# Reshaping a nanobody against the toxin RelG

The starting design is a nanobody that the modelling cannot seat with any confidence on its target, the bacterial toxin RelG. Structures and outcomes alike are computed rather than measured, so each call on whether a change strengthens, weakens or preserves binding is a computational prediction.

RelG: MPPAYRVVSTSHFARDYRTLIKRNPQVIPLIEAMIEALRQDPYNRTKQHRIKKLKGLKVGEGQWRIALGDYRIRYDIVGREVVLYTCKLRREAYRR

Starting nanobody: EVQLVESGGGLVQAGGSLRLSCVASGIIASLDLMAWYRQPPGNERDWVATILDDLAFYADSVKGRFTVSRDNAKNTLYLQMNSLEPEDTATYYCWDFVNLIWGQGTLVTVSS

Predicted starting complex, target first:
């Protein structure tokens, strides 16, 4: 039975994740924890997650961001899907 | 669509060995970035091991006892578990980082 949302990756997210793992495999459980949080509560209705909606963006541009430790995932919510766009260190996430 | 099916779990005495299998079906980009997790009874899911290309990474609690590997011809990820201890008792899940999916799990019970 599927969880509340189906989480899907983009090719960019996959590349980001592979880069982070090669640098520091300790990131693995952190990224998994963020993905599981998004599977269950991408709007942060429980208010248990470091999630915010970014202003001035449209669906397709990664309107949402979840944080855990030094890592950030950008995503959108489209119907019953959460689409993951990037996964970066806090410093790298702001380089644009 | 992609499905992951784990097998090979069971009851084993401490000090024993098991090999778990995770068979991937459907469209899957590759077995290049896959992981094993486990959920002990009444606890949260813990990372066990990850395979990334020709590299393998392990949680400290399983290093030297567990080995992750894959057989691309069979679309199968393996976890060889040796020197099992009661604390290894858990439902073991495989995880596909490309498709972001979990398998259904296979139960491993290690008795003293």
């Amino acid at each position: 039975m599927p969880p509340a949302y189906r989480v899907v990756s983009t090719s960019h997210f996959a590349r980001d994740y592979r880069t982070l793992i090669k640098r520091n495999p300790q990131v693995i459980p952190l990224i998994e924890a963020m993905i599981e949080a998004l599977r269950q509560d991408p709007y942060n209705r429980t208010k248990q997650h470091r999630i915010k909606k970014l202003k001035g963006l449209k669906v397709g541009e990664g309107q949402w961001r979840i944080a855990l430790g030094d890592y950030r995932i950008r995503y959108d919510i489209v119907g019953r899907e959460v689409v993951l766009y990037t996964c970066k260190l806090r410093r790298e996430a702001y380089r644009r | 669509e992609v499905q992951l099916v784990e097998s090979g779990g069971g009851l084993v005495q401490a000090g024993g060995s098991l090999r778990l299998s995770c068979v991937a079906s459907g469209i899957i980009a590759s077995l290049d970035l896959m992981a094993w997790y486990r959920q002990p009874p009444g606890n949260e899911r813990d990372w066990v091991a990850t395979i990334l290309d020709d590299l393998a990474f392990y949680a400290d609690s399983v290093k030297g006892r567990f080995t992750v590997s894959r057989d691309n011809a069979k679309n199968t990820l393996y976890l060889q578990m040796n020197s099992l201890e009661p604390e290894d008792t858990a439902t073991y899940y495989c995880w596909d980082f490309v498709n972001l999916i979990w398998g259904q799990g296979t139960l491993v019970t290690v008795s003293s």

Numbering runs sequentially along each chain, without an antibody scheme. Each mutant is made from, and compared with, the best design so far, called the reference.

## The CDR2 and CDR3 loops

The first mutant is D53→I + F57→I in CDR2, where neither original residue has contacts we can assign. Calculations indicate that the pair disfavors complex formation. The mutant has no dependable pose either, so there is no structural explanation.

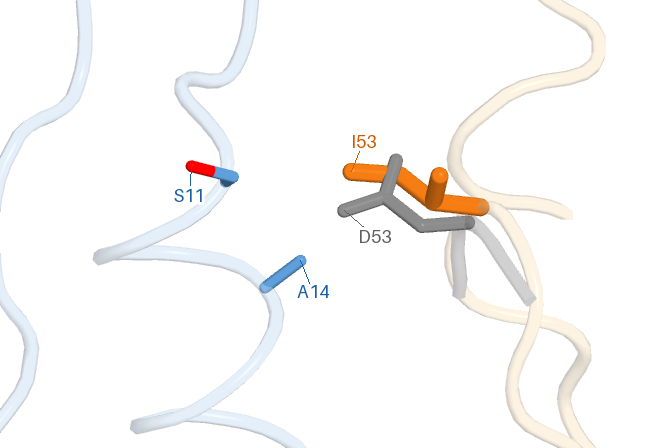
D53→I near RelG S11 and A14, with the old binder laid onto the new pose, the old side chain gray, the new one orange and target residues blue. The close-ups each come from a single predicted structure, whose polar contacts are dashed; the text counts only contacts that most of the models share.

F97→W + L100→Y alters two CDR3 residues, also without assignable contacts. Predicted affinity improves, and this becomes the reference. A defined pose emerges: W97 lies against RelG S9, F13, Y17 and I35, while Y100 covers target residues S9 to S11 and hydrogen-bonds to the backbone of T10 and S11. The broad indole plausibly anchors the loop on a largely hydrophobic patch, though the credit belongs to the pair.

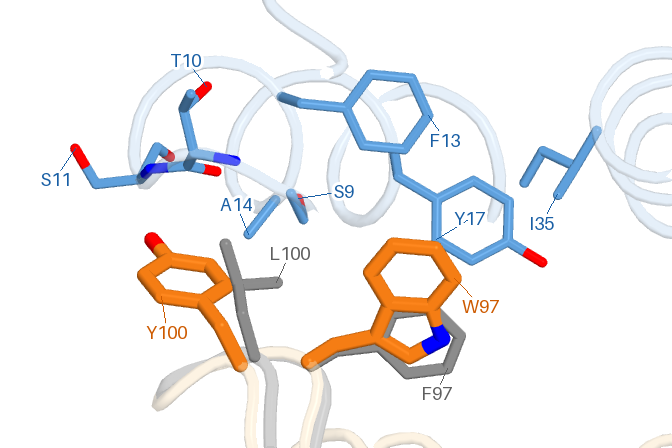
F97→W + L100→Y with RelG S9, T10, S11, F13, Y17 and I35, the old binder laid onto the new pose.

## Around the Y17 helix and the S9 loop

L33→Y replaces a CDR1 leucine that only grazes RelG A14, Y17, R18 and I21. Introducing it sharply decreases predicted affinity. The pose becomes uncertain, perhaps because a rigid ring cannot fit so close to the helix.

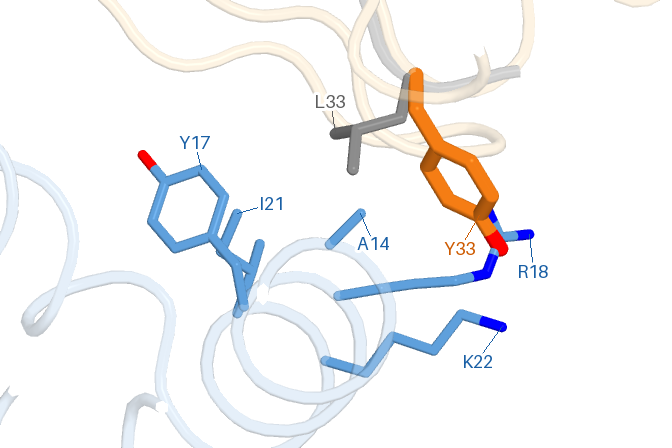
L33→Y laid onto the earlier pose, beside RelG A14, Y17, R18, I21 and K22.

Y100→F removes the hydroxyl from the tyrosine that covers RelG S9 to S11 and bonds to the backbone there. The change computes as roughly neutral toward complex formation, so Y100 stays. F100 keeps S9 and T10 but loses S11 and the hydrogen bonds, while binder T50 picks up target I28. Those bonds appear dispensable.

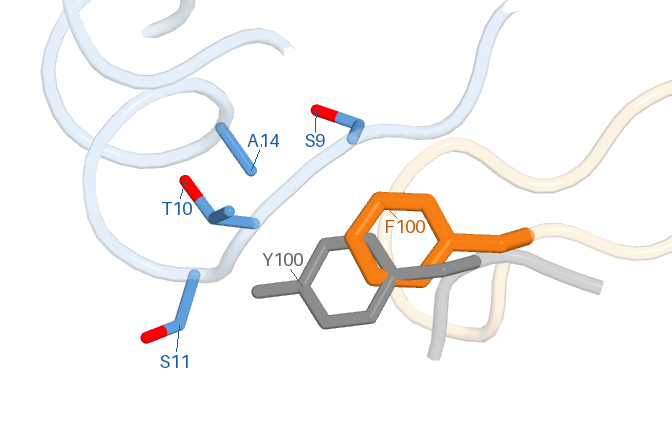
Y100→F with RelG S9, T10, S11 and A14.

F57→Y adds a hydroxyl to a ring resting on RelG P25 and I28. Modelled affinity holds about steady, and the reference is unchanged. Y57 also reaches target I21, and binder T50 again meets I28, but extra contact need not mean extra stability.

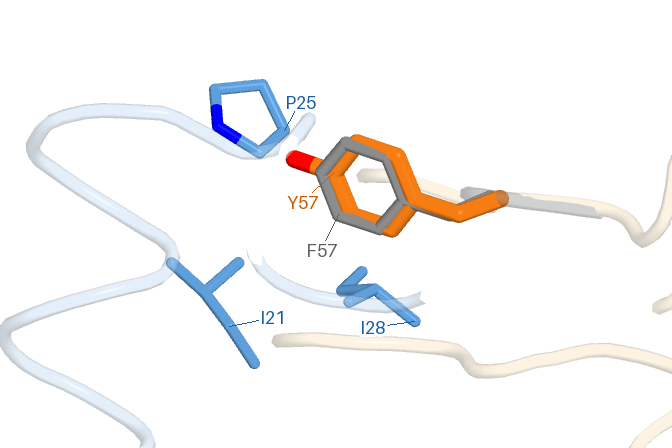
F57→Y with RelG I21, P25 and I28.

L52→K + D53→E alters a leucine lying against RelG R18, I21 and K22, and an aspartate salt-bridged to R18 and K22. The pair greatly decreases expected affinity. No reliable pose remains. Lysine beside two basic residues is the natural suspect, although the longer glutamate could contribute.

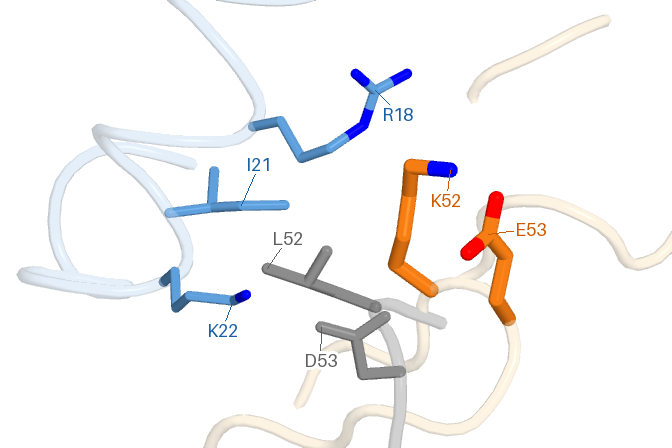
L52→K + D53→E with RelG R18, I21 and K22.

Y100→T puts a small, branched residue in place of the ring over RelG S9 to S11. Calculations indicate that it strongly favors complex formation, making it the new reference. T100 touches S9 and T10 without the tyrosine's hydrogen bonds. Binder T50 gains target I28 and binder W95 gains S9, while L52 and D53 both let go of RelG K22. Since both aromatics rank alike, shedding bulk may let the nanobody settle better, though the contacts alone do not explain so large a gain.

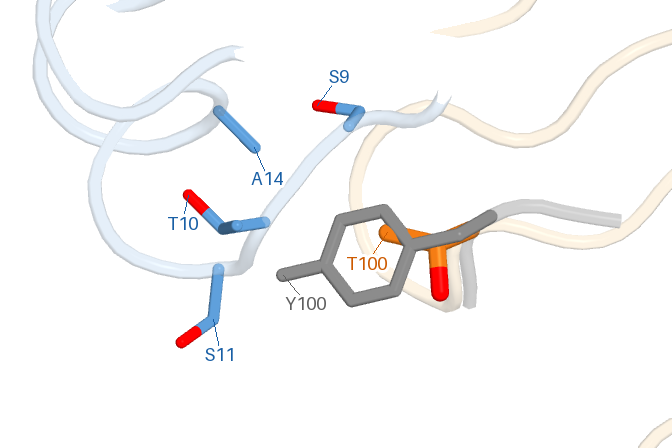
Y100→T with RelG S9, T10, S11 and A14.

## The R18 and P25 side of the site

D32→S + F57→V replaces a CDR1 aspartate salt-bridged to RelG R18 and a phenylalanine now touching only I28. Predicted affinity improves, and both changes are carried forward. S32 merely brushes R18, V57 meets P25 and I28, and framework W47 gains target P29. Binder W95 eases away from S9, and T100 from T10. A compact valine may let the framework approach more closely, but the two changes cannot be separated. The salt bridge, at least, seems expendable.

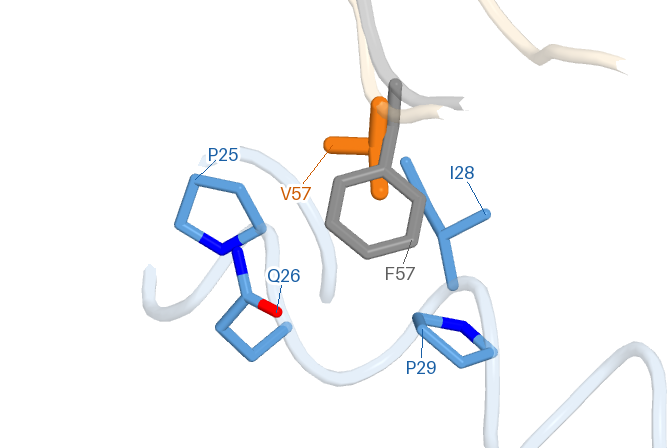
F57→V with RelG P25, Q26, I28 and P29.

L33→V shortens the leucine, which now rests against RelG Y17. Introducing it decreases computed affinity steeply. V33 actually touches more of the helix, at Y17, R18 and I21, so the contacts do not account for the loss. With tyrosine also disfavored, leucine's particular shape seems to matter.

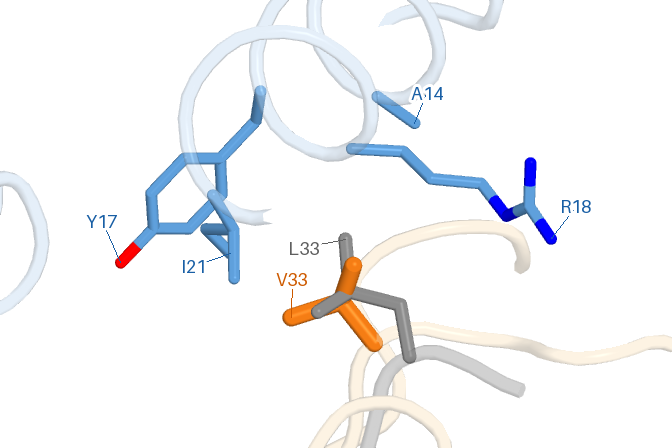
L33→V with RelG A14, Y17, R18 and I21.

L52→Y + L55→I changes the CDR2 leucines that meet RelG R18 and I21, and P25, respectively. The pair is calculated to disfavor the complex strongly. Y52 adds K22 to the old contacts and I55 stays on P25. No contact is lost, so a poorer fit of the ring or the branched isoleucine is only a guess.

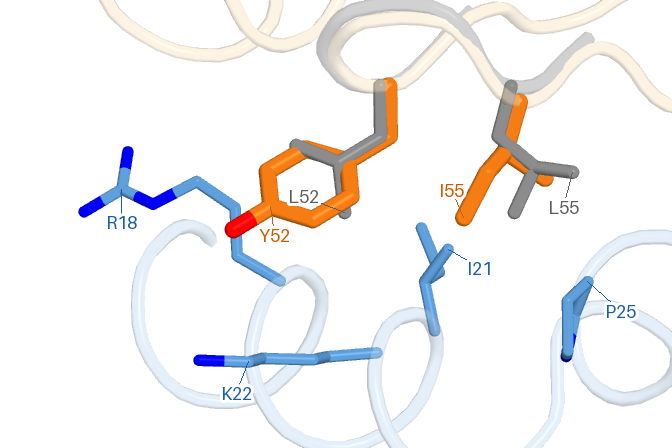
L52→Y + L55→I with RelG R18, I21, K22 and P25.

## The Y17 face and its surroundings

L33→Y + T100→Q enlarges the residues touching RelG Y17 and S9, respectively. Predicted affinity declines sharply. The mutant cannot be placed reliably, echoing the earlier Y33 result, so we learn little about glutamine itself.

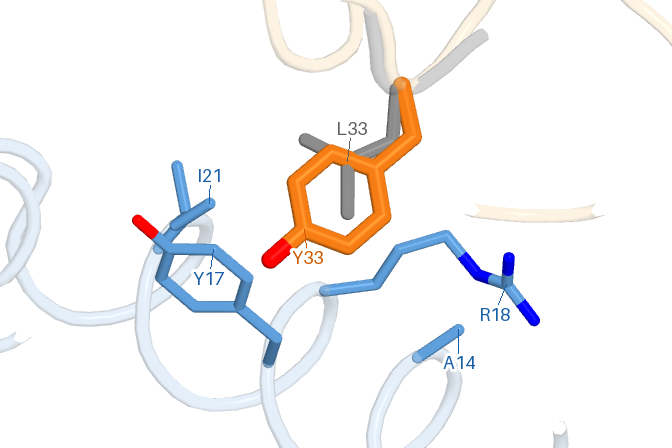
L33→Y laid onto the earlier pose, beside RelG A14, Y17, R18 and I21.

L55→I + W97→Y changes the leucine on RelG P25 and the tryptophan spanning S9, F13, Y17, I35 and L84. Introducing them greatly decreases modelled affinity. I55 keeps P25. Y97 keeps Y17 and forms hydrogen bonds to E32 and, through backbone, to S9, but gives up F13, I35 and L84. Binder T50 and T100 also gain hydrogen bonds, while framework Y37 loses its packing against target E32. Polar gains probably cannot repay the lost hydrophobic burial, though I55 may share the blame.

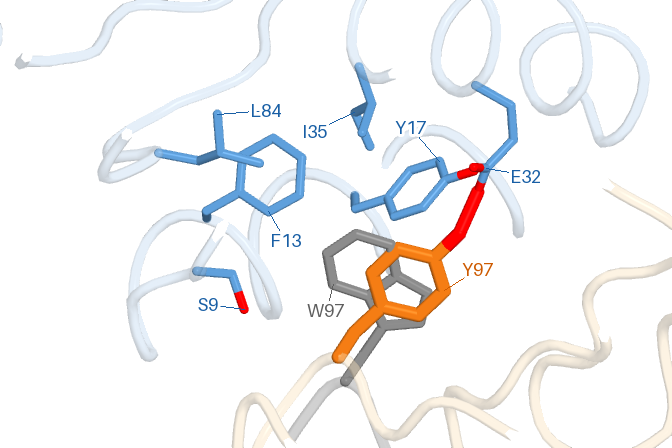
W97→Y with RelG S9, F13, Y17, E32, I35 and L84.

L33→F + W97→I moves aromatic bulk between two residues that both contact RelG Y17, away from the tryptophan's broad patch. Calculations indicate that this heavily disfavors the complex. F33 touches Y17 and I21, but I97 makes only a backbone hydrogen bond to S9. Binder V57 loses P25, and new contacts from binder E44 and T100 suggest a shifted pose. A ring at 33 apparently cannot stand in for the indole.

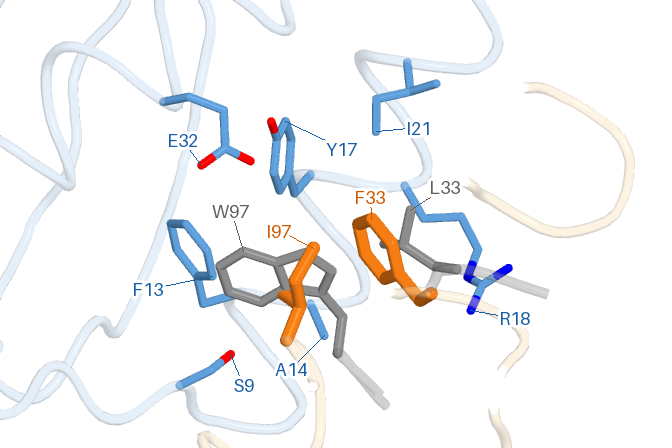
L33→F + W97→I with RelG S9, F13, Y17, R18, I21 and E32.

L52→V + W95→M trims the leucine against RelG R18 and I21 and a tryptophan that just skims S9. Expected affinity declines. V52 keeps those contacts and adds K22, while M95 makes no lasting contact. Binder D53 regains its K22 salt bridge and CDR3 adds contacts at target V8 and S9, but W47 leaves P29. The nanobody may be tilting away from its framework contact, and either change could be responsible.

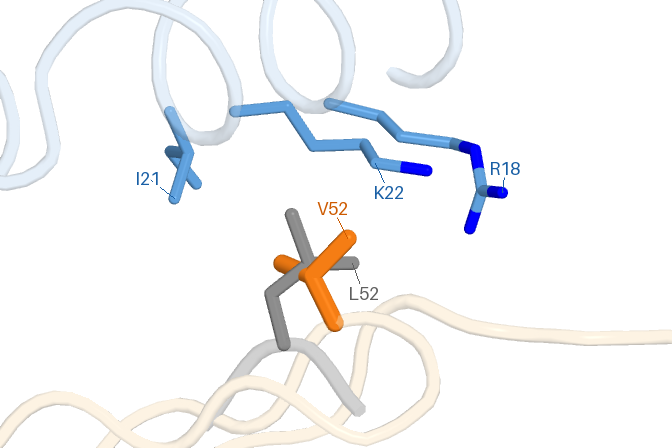
L52→V with RelG R18, I21 and K22.

L33→K + V98→N makes polar both the leucine on RelG Y17 and a valine lightly touching A14 and R18. Introducing the pair decreases predicted affinity drastically. The pose is no longer trustworthy. Lysine would bring positive charge near R18 and into a snug nonpolar spot, though asparagine's part is unresolved.

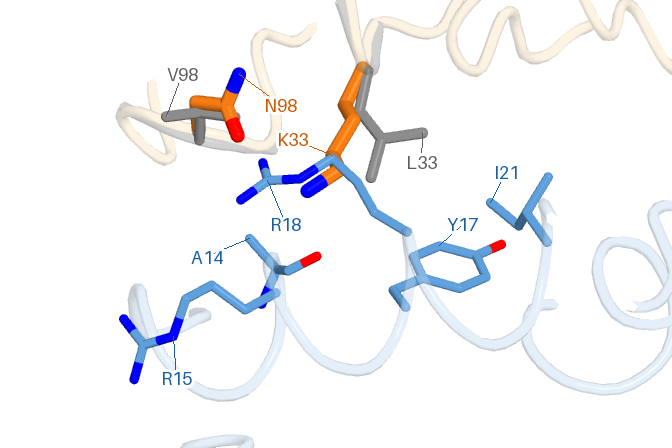
L33→K + V98→N laid onto the earlier pose, beside RelG A14, R15, Y17, R18 and I21.

L55→Y + W97→N enlarges the residue on RelG P25 and shrinks the one spanning S9, F13, Y17, I35 and L84. The calculations strongly disfavor this complex. Its pose is undefined. A small amide is unlikely to cover the hydrophobic patch, and Y55 may add to the cost.

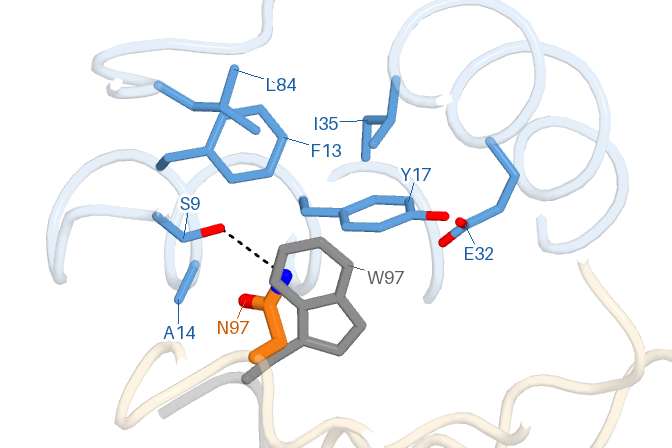
W97→N with RelG S9, F13, Y17, E32, I35 and L84.

## The whole interface

The best design carries D32→S + F57→V + F97→W + L100→T. It has a confidently modelled interface and is predicted to bind far better than the start.

Final nanobody: EVQLVESGGGLVQAGGSLRLSCVASGIIASLSLMAWYRQPPGNERDWVATILDDLAVYADSVKGRFTVSRDNAKNTLYLQMNSLEPEDTATYYCWDWVNTIWGQGTLVTVSS

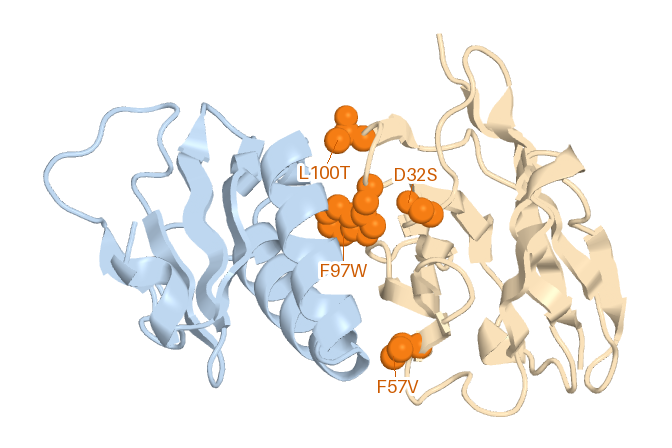
The final complex, with RelG pale blue, the nanobody pale orange and side chains that differ from the start as orange spheres.

The predictions favor a largely hydrophobic grip on RelG's helical face. Binder W97 makes the broadest contact, across target S9, F13, Y17, I35 and L84. Every mutant replacing this tryptophan fares much worse, although each carries a second change. Position 33 wants leucine against Y17, with both valine and tyrosine disfavored on their own. Position 100 prefers a small threonine to an aromatic beside S9.

In CDR2, the models favor keeping L52 against RelG R18 and I21, L55 on P25, and T50 on I28, and they accommodate a compact V57 at P25 and I28. The framework completes the surface, with W47 over target I28, P29 and E32, and Y37 hydrogen-bonded to E32.

The predictions argue against lysine near RelG R18 and K22, rings at binder position 33, and trading well-fitted nonpolar packing for hydrogen bonds or salt bridges.